User: The target is a bacterial FMN-binding domain-containing protein.

Target sequence: MQVTITVADRRITDVAVPQYPDGNGKDQQINASALPVLTKETISAQNADIDMVSGATVTSQGYLESLQSALDQAGLA

Starting minibinder sequence: MSKETKKILQEQLSIHENVYQDYKKNPNEEDFEAFKIIFAAFVRFYVHENDDKAAKKRLKKDYKKYENDPKKIYKVMKKYVEEVLAAQ

Folding the sequences together gives this model.
């Protein structure tokens, strides 16, 4: 899973998930429902300290790991 | 509530409807679990994006009541989406 953040003045202005596992059709539907939750909450929190989406643990965990890596690269922690 | 937030809620409803149509044709545990996950994501997103405390409280109550009922899940999600769209 790949997470891209857009930063202005040390603030996250956008979060994109351009690449994620596309397992079976149900995985795609679950991801399509869960990822908007995670990206919106990231922008509100300005960090990776957000909860996993119930039942979407693999998606949530992959997102948070990739997000933390992107935050580290941008110097935001 | 922003136009983008309303669009995301509508997309979540559409996703649930698609999974529900598949479930009706061929009931299975994978689709049943997908309903619960999609509904949980909808509730969390709605609660995060909506400032209306009464509406959020009603949705949390409906979630507890209907989280294992695919037909009711669709009706609940549709009800709350329509309310948001009507409220402008």
């Amino acid at each position: 899973m790949q997470v891209t953040i857009t930063v202005a003045d040390r603030r996250i202005t956008d979060v994109a998930v351009p690449q994620y596992p596309d397992g079976n059709g149900k995985d795609q539907q679950i991801n399509a429902s869960a990822l908007p939750v995670l990206t919106k909450e990231t922008i509100s929190a300005q960090n990776a300290d957000i909860d996993m989406v119930s039942g979407a643990t693999v998606t949530s965990q992959g997102y948070l790991e990739s997000l933390q890596s992107a935050l580290d690269q941008a110097g935001l922690a | 509530m922003s136009k983008e937030t309303k669009k995301i809620l509508q997309e979540q409803l559409s996703i649930h409807e698609n999974v529900y149509q598949d479930y009706k044709k061929n009931p299975n545990e994978e689709d049943f679990e997908a309903f619960k996950i999609i509904f949980a994501a909808f509730v969390r997103f709605y609660v995060h994006e909506n400032d209306d405390k009464a509406a959020k409280k009603r949705l949390k109550k409906d979630y507890k009541k209907y989280e294992n009922d695919p037909k009711k899940i669709y009706k609940v999600m549709k009800k709350y989406v329509e309310e948001v769209l009507a409220a402008q």

All structures and changes in binding here are predictions, not measurements.

Rank the candidate with binder mutations Ile8Arg and Arg44Ala against the starting design, our template. Which binds more strongly?

Model: The template is predicted to bind far more strongly. Its Ile8, in helix 1, rests on target Pro36. Its Arg44, in helix 2, lies against target Val37, forms a salt bridge with Glu41 and hydrogen-bonds to the backbone of Asp51 and Met52. Alanine cannot make those polar links, but the candidate has no reliable pose to show which mutation matters.

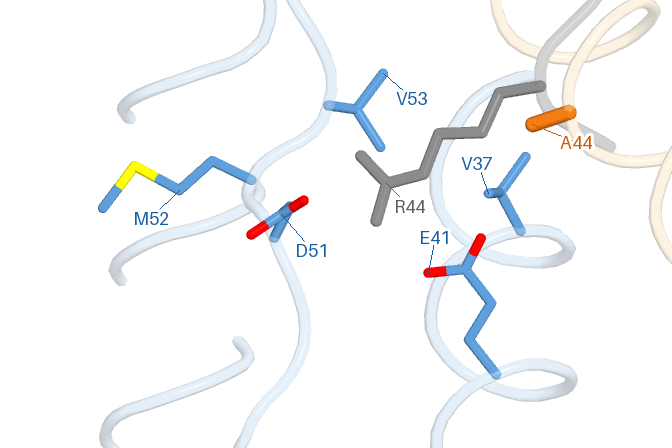
Arg44Ala overlaid on the template's pose, with the old side chain gray, the new one orange, and target Val37, Glu41, Asp51 and Met52 blue. Here and below, any dashes link polar atoms that lie close in one sampled model; the discussion ignores those that don't recur across predictions.

User: Determine whether binding rises after Thr5Ser, Ile37Thr and Arg44Gln.

Model: Yes, predicted binding rises sharply, and this candidate becomes the template. Gln44 replaces the salt bridge to target Glu41 with a hydrogen bond, still reaches the Met52 backbone and adds contact with Val53. Thr37, in helix 2, keeps target Ile30 and Gly55 and picks up Ala56. Position 5, in helix 1, only grazes target Lys40 either way, while binder Glu30 gains contact with target Gly25 and the Lys26 backbone. Smaller, neutral polar side chains may fit the target's Asp51 to Ala56 loop better, though no mutation is isolated.

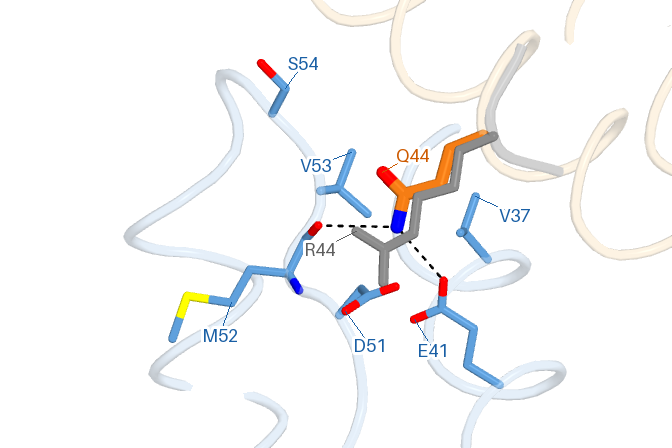
Arg44Gln beside target Val37, Glu41, Met52 and Val53.

User: Are Gln12Phe, Glu30Asp and Glu49Lys predicted to strengthen or weaken binding?

Model: They are predicted to weaken it greatly, leaving no trustworthy pose. Phenylalanine cannot reproduce the hydrogen bond from Gln12, in helix 1, to the target's Ser33 backbone. In helix 2, Asp30 has less reach toward target Gly25 and Lys26, and Lys49 puts a positive charge where glutamate meets target Lys40. Any of these could contribute.

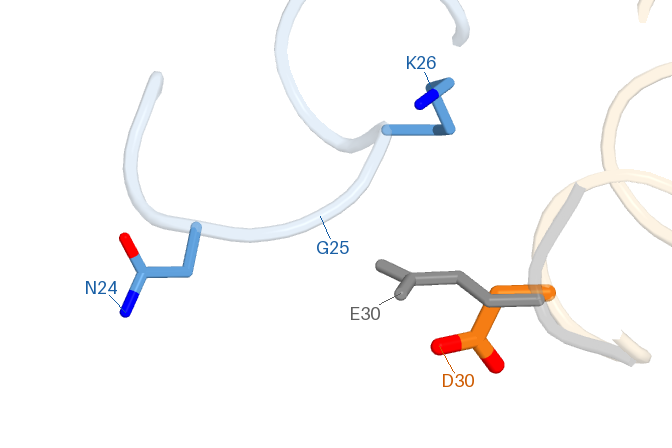
Glu30Asp overlaid on the template's pose near target Asn24, Gly25 and Lys26.

User: Is the candidate with Lys6Ile and Phe32Ala an improvement on the template?

Model: Yes, it is a predicted improvement and becomes the new template. Neither position 6 in helix 1 nor position 32 in helix 2 touches the target steadily, before or after. Elsewhere, binder Glu30 settles against target Lys26, while binder Asp22 loses its salt bridge to that lysine. These shifts do not clearly explain the gain.

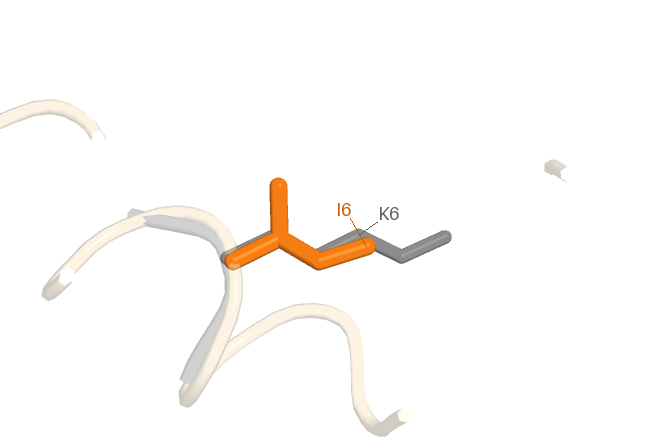
Lys6Ile, with no target residue close enough to draw.

User: Which binds more strongly, the template or a candidate with Val19Ala and His48Gln?

Model: The template, according to the prediction. Val19, in helix 1, sits against target Lys26 and Gln29, whereas alanine only brushes Gln29. His48, in helix 2, touches target Lys40 and Glu41, and glutamine retains just Glu41. Reduced packing at either site plausibly accounts for the decline.

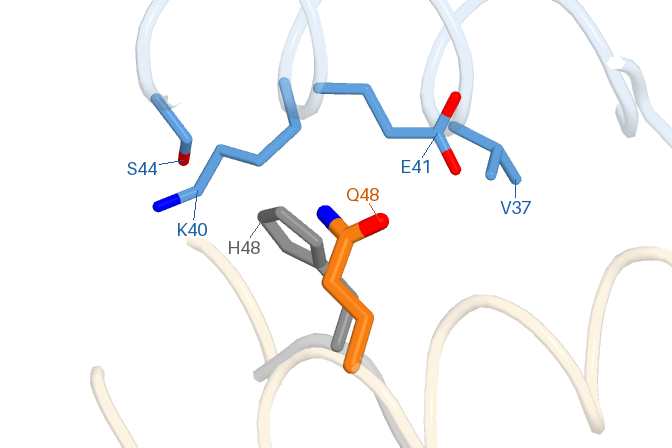
His48Gln with target Val37, Lys40, Glu41 and Ser44.

User: Does binding rise after Gln12Met and Asp31Leu?

Model: No, predicted binding falls. Met12 still touches target Ser33 but lacks glutamine's hydrogen bond to its backbone. In helix 2, Leu31 hardly reaches target Lys26, with which aspartate forms a salt bridge. Binder Glu30 takes up a bridge to that lysine, but binder Val19 and Ile38 lose contact with target Lys26 and Ser33, respectively. Hydrophobic side chains seem poor substitutes for these polar links.

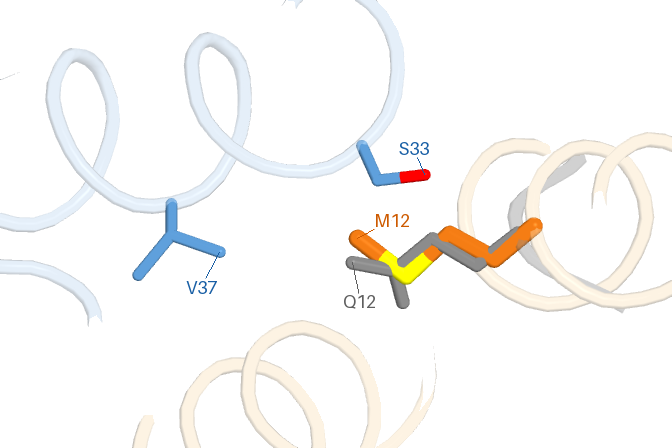
Gln12Met next to target Ser33 and Val37.

User: Do Ile6Lys, Gln44Arg and His48Lys strengthen or weaken binding?

Model: They are predicted to weaken it severely, and the candidate's placement is uncertain. Ile6 has no steady target contact, but Gln44 hydrogen-bonds to target Glu41 and the Asp51 and Met52 backbone, and His48 adjoins target Lys40. Lys6 and Arg44 both occur in the starting design, which has a defined pose, so Lys48 may be the difficulty, perhaps by crowding positive charges together.

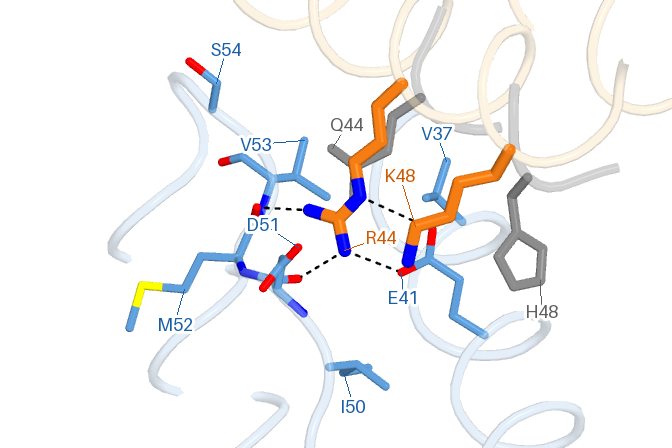
Gln44Arg and His48Lys with target Val37, Glu41, Asp51 and Met52.

User: Would Lys7Ala, Ser14Lys and Ala32Phe improve on the template?

Model: No, predicted binding is roughly equal, so the template stays. Positions 7 and 14 in helix 1 and position 32 in helix 2 make no lasting target contact with either side chain. Restoring Phe32 without evident cost hints that Ala32 is dispensable, although the accompanying mutations could mask an effect.

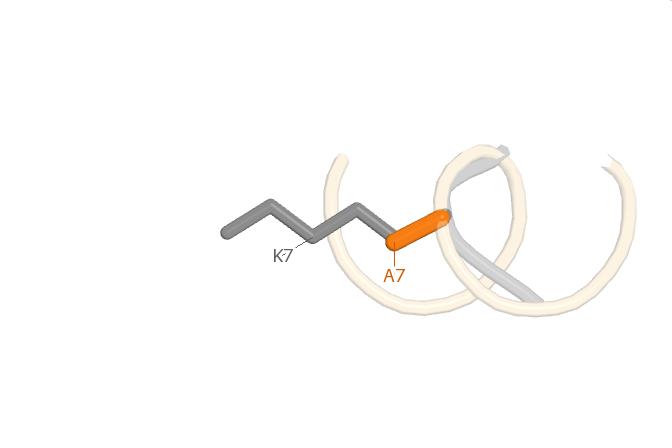
Lys7Ala, with no target residue within drawing range.

User: Rank the candidate with Glu30Asp, Ala41Leu and Glu49His against the template.

Model: The template is predicted to be far stronger, and the candidate cannot be placed reliably. Ala41, in helix 2, lies against Ser33 on a target helix, where leucine may not fit. Glu30 and Glu49 contact target Lys26 and Lys40, respectively, so changing them could also hurt.

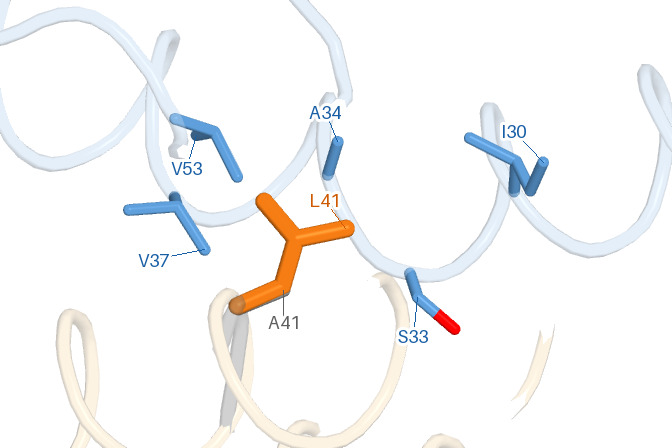
Ala41Leu overlaid on the template's pose among target Ile30, Ser33, Ala34 and Val37.

User: Determine whether binding rises after Ile15Leu and Glu49Pro.

Model: No, computed binding falls steeply, with no dependable pose. Ile15, in helix 1, nestles against target Gln29 and Ala32, and leucine's different branching may fit less well. Proline removes the glutamate beside target Lys40 and, lacking a backbone amide hydrogen, may also distort helix 2.

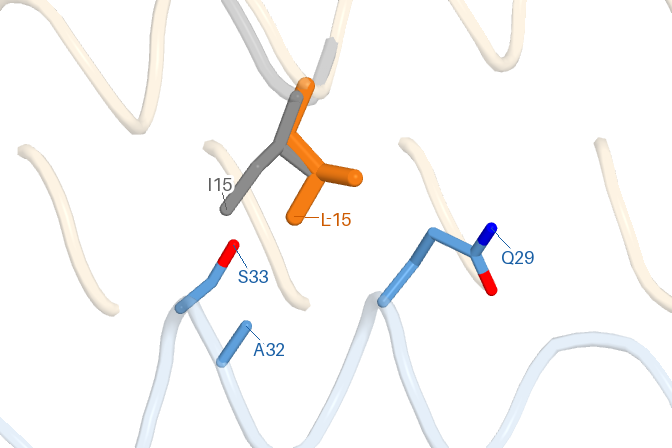
Ile15Leu overlaid on the template's pose by target Gln29, Ala32 and Ser33.

User: Are Glu30Tyr, Gln44Phe and Phe45Ile expected to strengthen or weaken binding?

Model: They are expected to weaken it greatly. No convincing pose emerges, so the explanation rests on the template. A phenylalanine side chain cannot supply Gln44's hydrogen bonds, and isoleucine may not span target Pro36, Val37 and Lys40 as the Phe45 ring in helix 2 does. Tyr30 also removes a negative charge beside target Lys26.

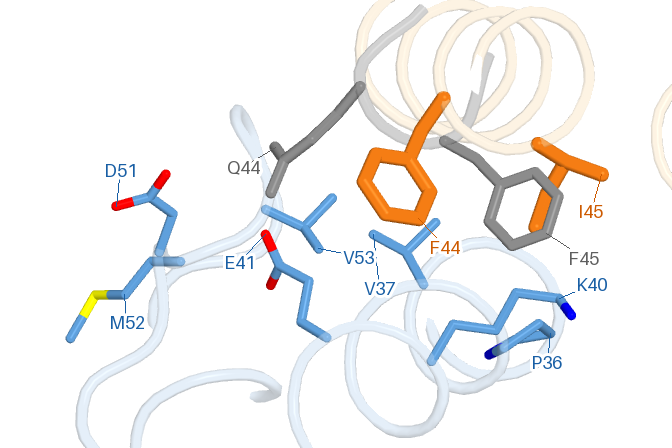
Gln44Phe and Phe45Ile with target Pro36, Val37, Lys40 and Glu41.

User: Is the candidate with Ile15Tyr and Thr37Arg an improvement?

Model: No, it is a large predicted step backward, with its position on the target unresolved. Thr37 fits against target Ile30, Gly55 and Ala56 and hydrogen-bonds to the Gly55 backbone, a close approach that may exclude arginine. Tyrosine may likewise be too bulky where Ile15 meets target Gln29 and Ala32.

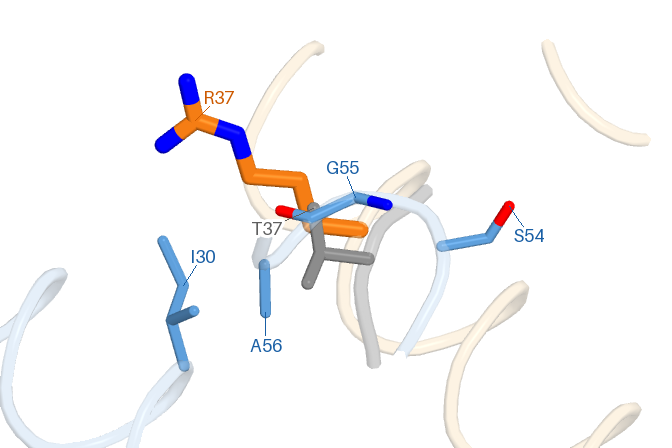
Thr37Arg near target Ile30, Ser54, Gly55 and Ala56.

User: Which binds more strongly, a candidate with Glu30Asp and Ile38Ser or the template?

Model: The template is predicted to be stronger. In helix 2, Ser38 trades isoleucine's contact with target Ser33 for packing and a hydrogen bond with Gln29, while the shorter Asp30 only skims target Lys26. Binder Ile15 loses target Ala32, and binder Val19 and Asp31 stop packing against target Lys26. The new hydrogen bond apparently cannot offset a looser interface.

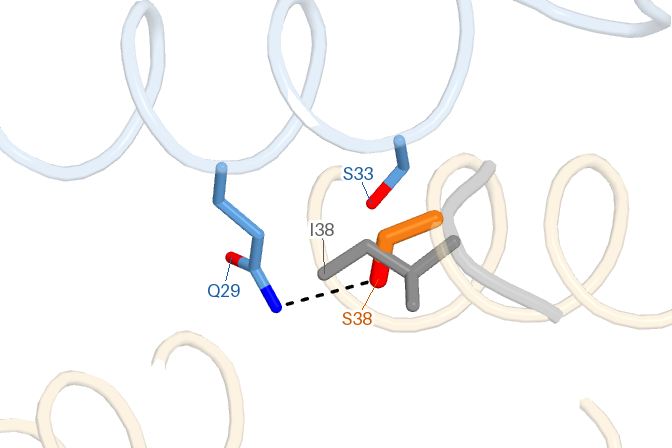
Ile38Ser beside target Gln29 and Ser33.

User: Does binding rise after Val19Ile and Glu30Gln?

Model: No, predicted binding stays flat, and the template is kept. Ile19 touches target Lys26 and Gln29 just as valine does. Gln30 gives up glutamate's contact with target Lys26, and binder Thr37 loses target Ile30. This suggests that position 19 accepts a slightly larger aliphatic group and that Glu30 is not essential.

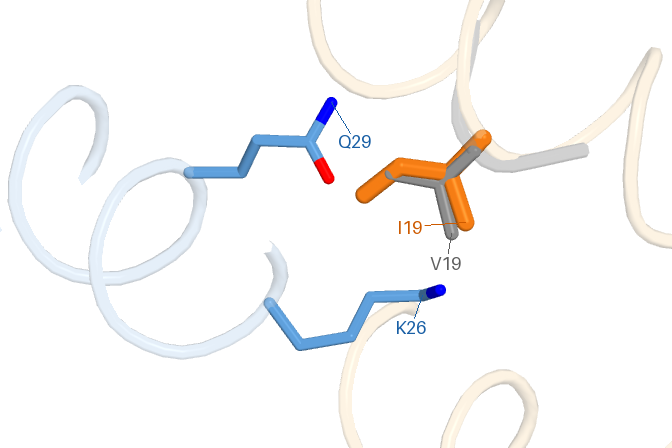
Val19Ile with target Lys26 and Gln29.

User: Do Ala34Asp, Phe45Leu and His48Trp strengthen or weaken binding?

Model: They are predicted to weaken it sharply. Leu45 keeps target Lys40 but loses the ring's contacts with Pro36 and Val37, and Trp48 exchanges target Lys40 for Ser44 while keeping Glu41. Asp34, also in helix 2, touches target Ile30 as alanine does, now setting a charge against a hydrophobic side chain. Binder Val19, Asp31 and Ile38 lose packing too. Poorer hydrophobic matching is a likely cause.

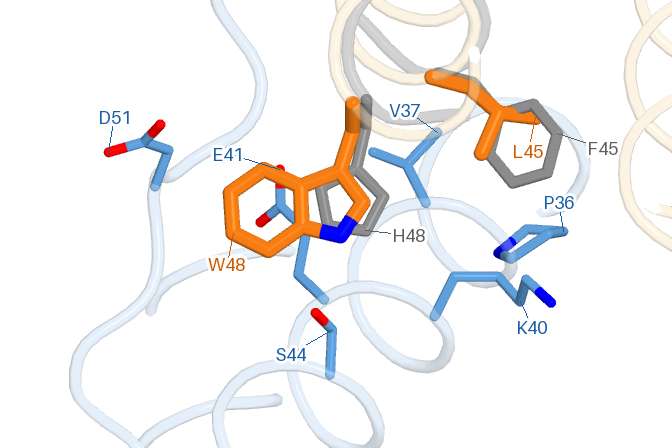
His48Trp and Phe45Leu with target Pro36, Val37, Lys40, Glu41 and Ser44.

User: Would Ile15His and Ala41Tyr improve on the template?

Model: No, the prediction is a major step backward, without a credible pose. Histidine puts a polar ring where Ile15 meets target Gln29 and Ala32, and tyrosine adds considerable bulk where Ala41 faces target Ser33. Crowding would also fit the Ala41Leu result, though neither mutation at position 41 occurs alone.

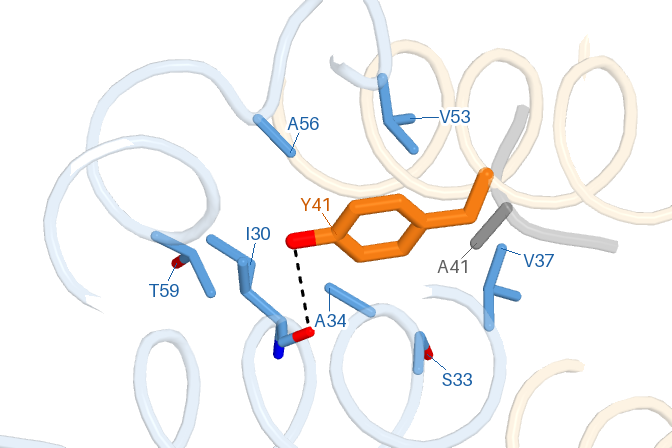
Ala41Tyr among target Ile30, Ser33, Ala34, Val37 and Val53.

User: Rank the candidate with Phe35Ser and Lys57Arg against the template.

Model: The candidate appears stronger in the prediction and becomes the template. Neither position 35 in helix 2 nor position 57 in helix 3 has steady target contact, before or after. Binder Asp22 now lies against target Lys26 and regains its salt bridge, while binder Glu30 and Asp31 stop packing there and Thr37 loses its hydrogen bond to target Gly55. The effect may be indirect, as these mixed changes leave it unexplained.

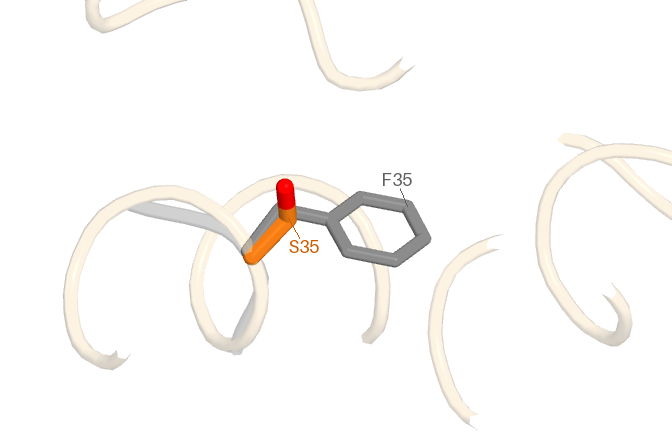
Phe35Ser, with no target residue near enough to show.

User: Determine whether binding rises after Glu4Ala and Gln44Asn.

Model: No, predicted binding falls a long way. Ala4, in helix 1, loses glutamate's salt bridge to target Lys40. Asn44 keeps target Val37 and the hydrogen bond to Glu41, but no longer reaches Val53 or the Asp51 and Met52 backbone. An amide one methylene shorter seems unable to span the target's helix and loop, though the lost salt bridge may share the blame.

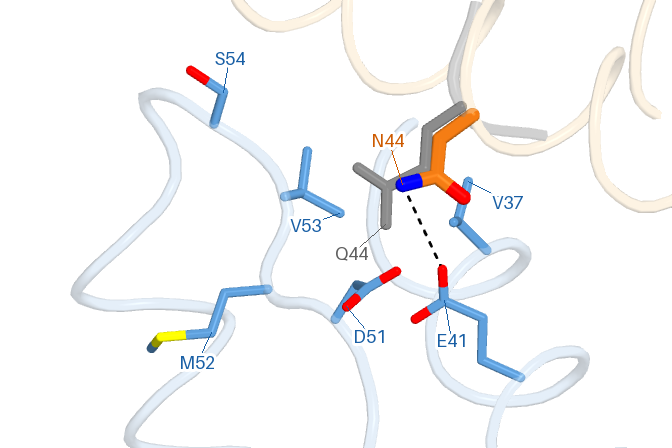
Gln44Asn with target Val37, Glu41, Asp51, Met52 and Val53.

User: Are Gln12Tyr, Val19Tyr and Ala41Lys predicted to strengthen or weaken binding?

Model: They are predicted to weaken it heavily, and no reliable arrangement emerges. Gln12 and Ala41 both meet target Ser33, and Val19 meets target Lys26 and Gln29. Every replacement is larger, so they may hold the helices away from the target, besides sacrificing Gln12's hydrogen bond.

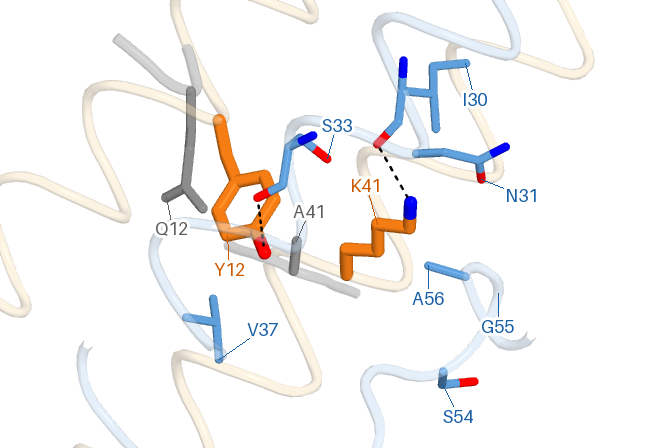
Ala41Lys and Gln12Tyr near target Ile30, Ser33, Val37 and Gly55.

User: Which design is best overall, and what does this target want from a binder?

Model: The best carries Thr5Ser, Lys6Ile, Phe32Ala, Phe35Ser, Ile37Thr, Arg44Gln and Lys57Arg. It has a confidently modelled interface and is predicted to bind far more strongly than the start.

Final sequence: MSKESIKILQEQLSIHENVYQDYKKNPNEEDAEASKTIFAAFVQFYVHENDDKAAKRRLKKDYKKYENDPKKIYKVMKKYVEEVLAAQ

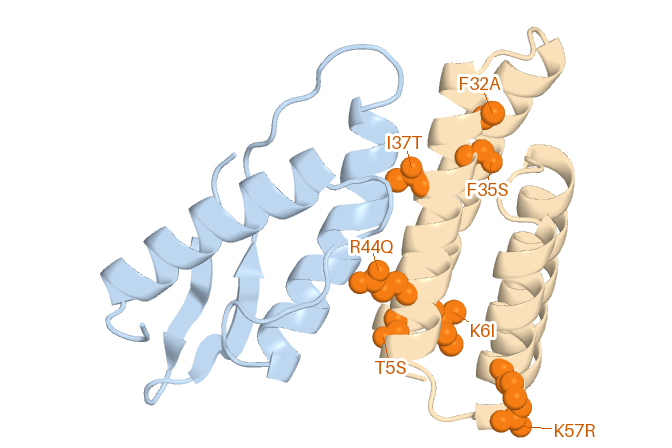
The whole final complex, with the target pale blue, the binder pale orange and side chains that differ from the start as orange spheres.

The predictions favor an interface carried by binder helices 1 and 2, although grouped mutations make each position's preference an inference. Toward the target's Asp51 to Ala56 loop, they favor a compact Thr37 and a Gln44 long enough to hydrogen-bond to both the loop backbone and target Glu41.

Along the target's helical surface, they favor aliphatic binder residues at 8, 15, 19 and 38, small alanines at 34 and 41, and an aromatic Phe45 over target Pro36 and Val37. Binder Gln12 supplies a hydrogen bond to the target's Ser33 backbone, and binder His48 meets target Lys40, Glu41 and Ser44. Acidic residues complete the interface, with binder Asp22 and Asp31 pairing with target Lys26, and binder Glu4 and Glu49 with target Lys40.

The predictions disfavor candidates that add bulk at binder positions 15, 37 or 41, trim the packing at 19, 38 or 45, remove hydrogen bonds at 12 or 44, put proline in helix 2, or place positive charge at 48 or 49 beside target Lys40.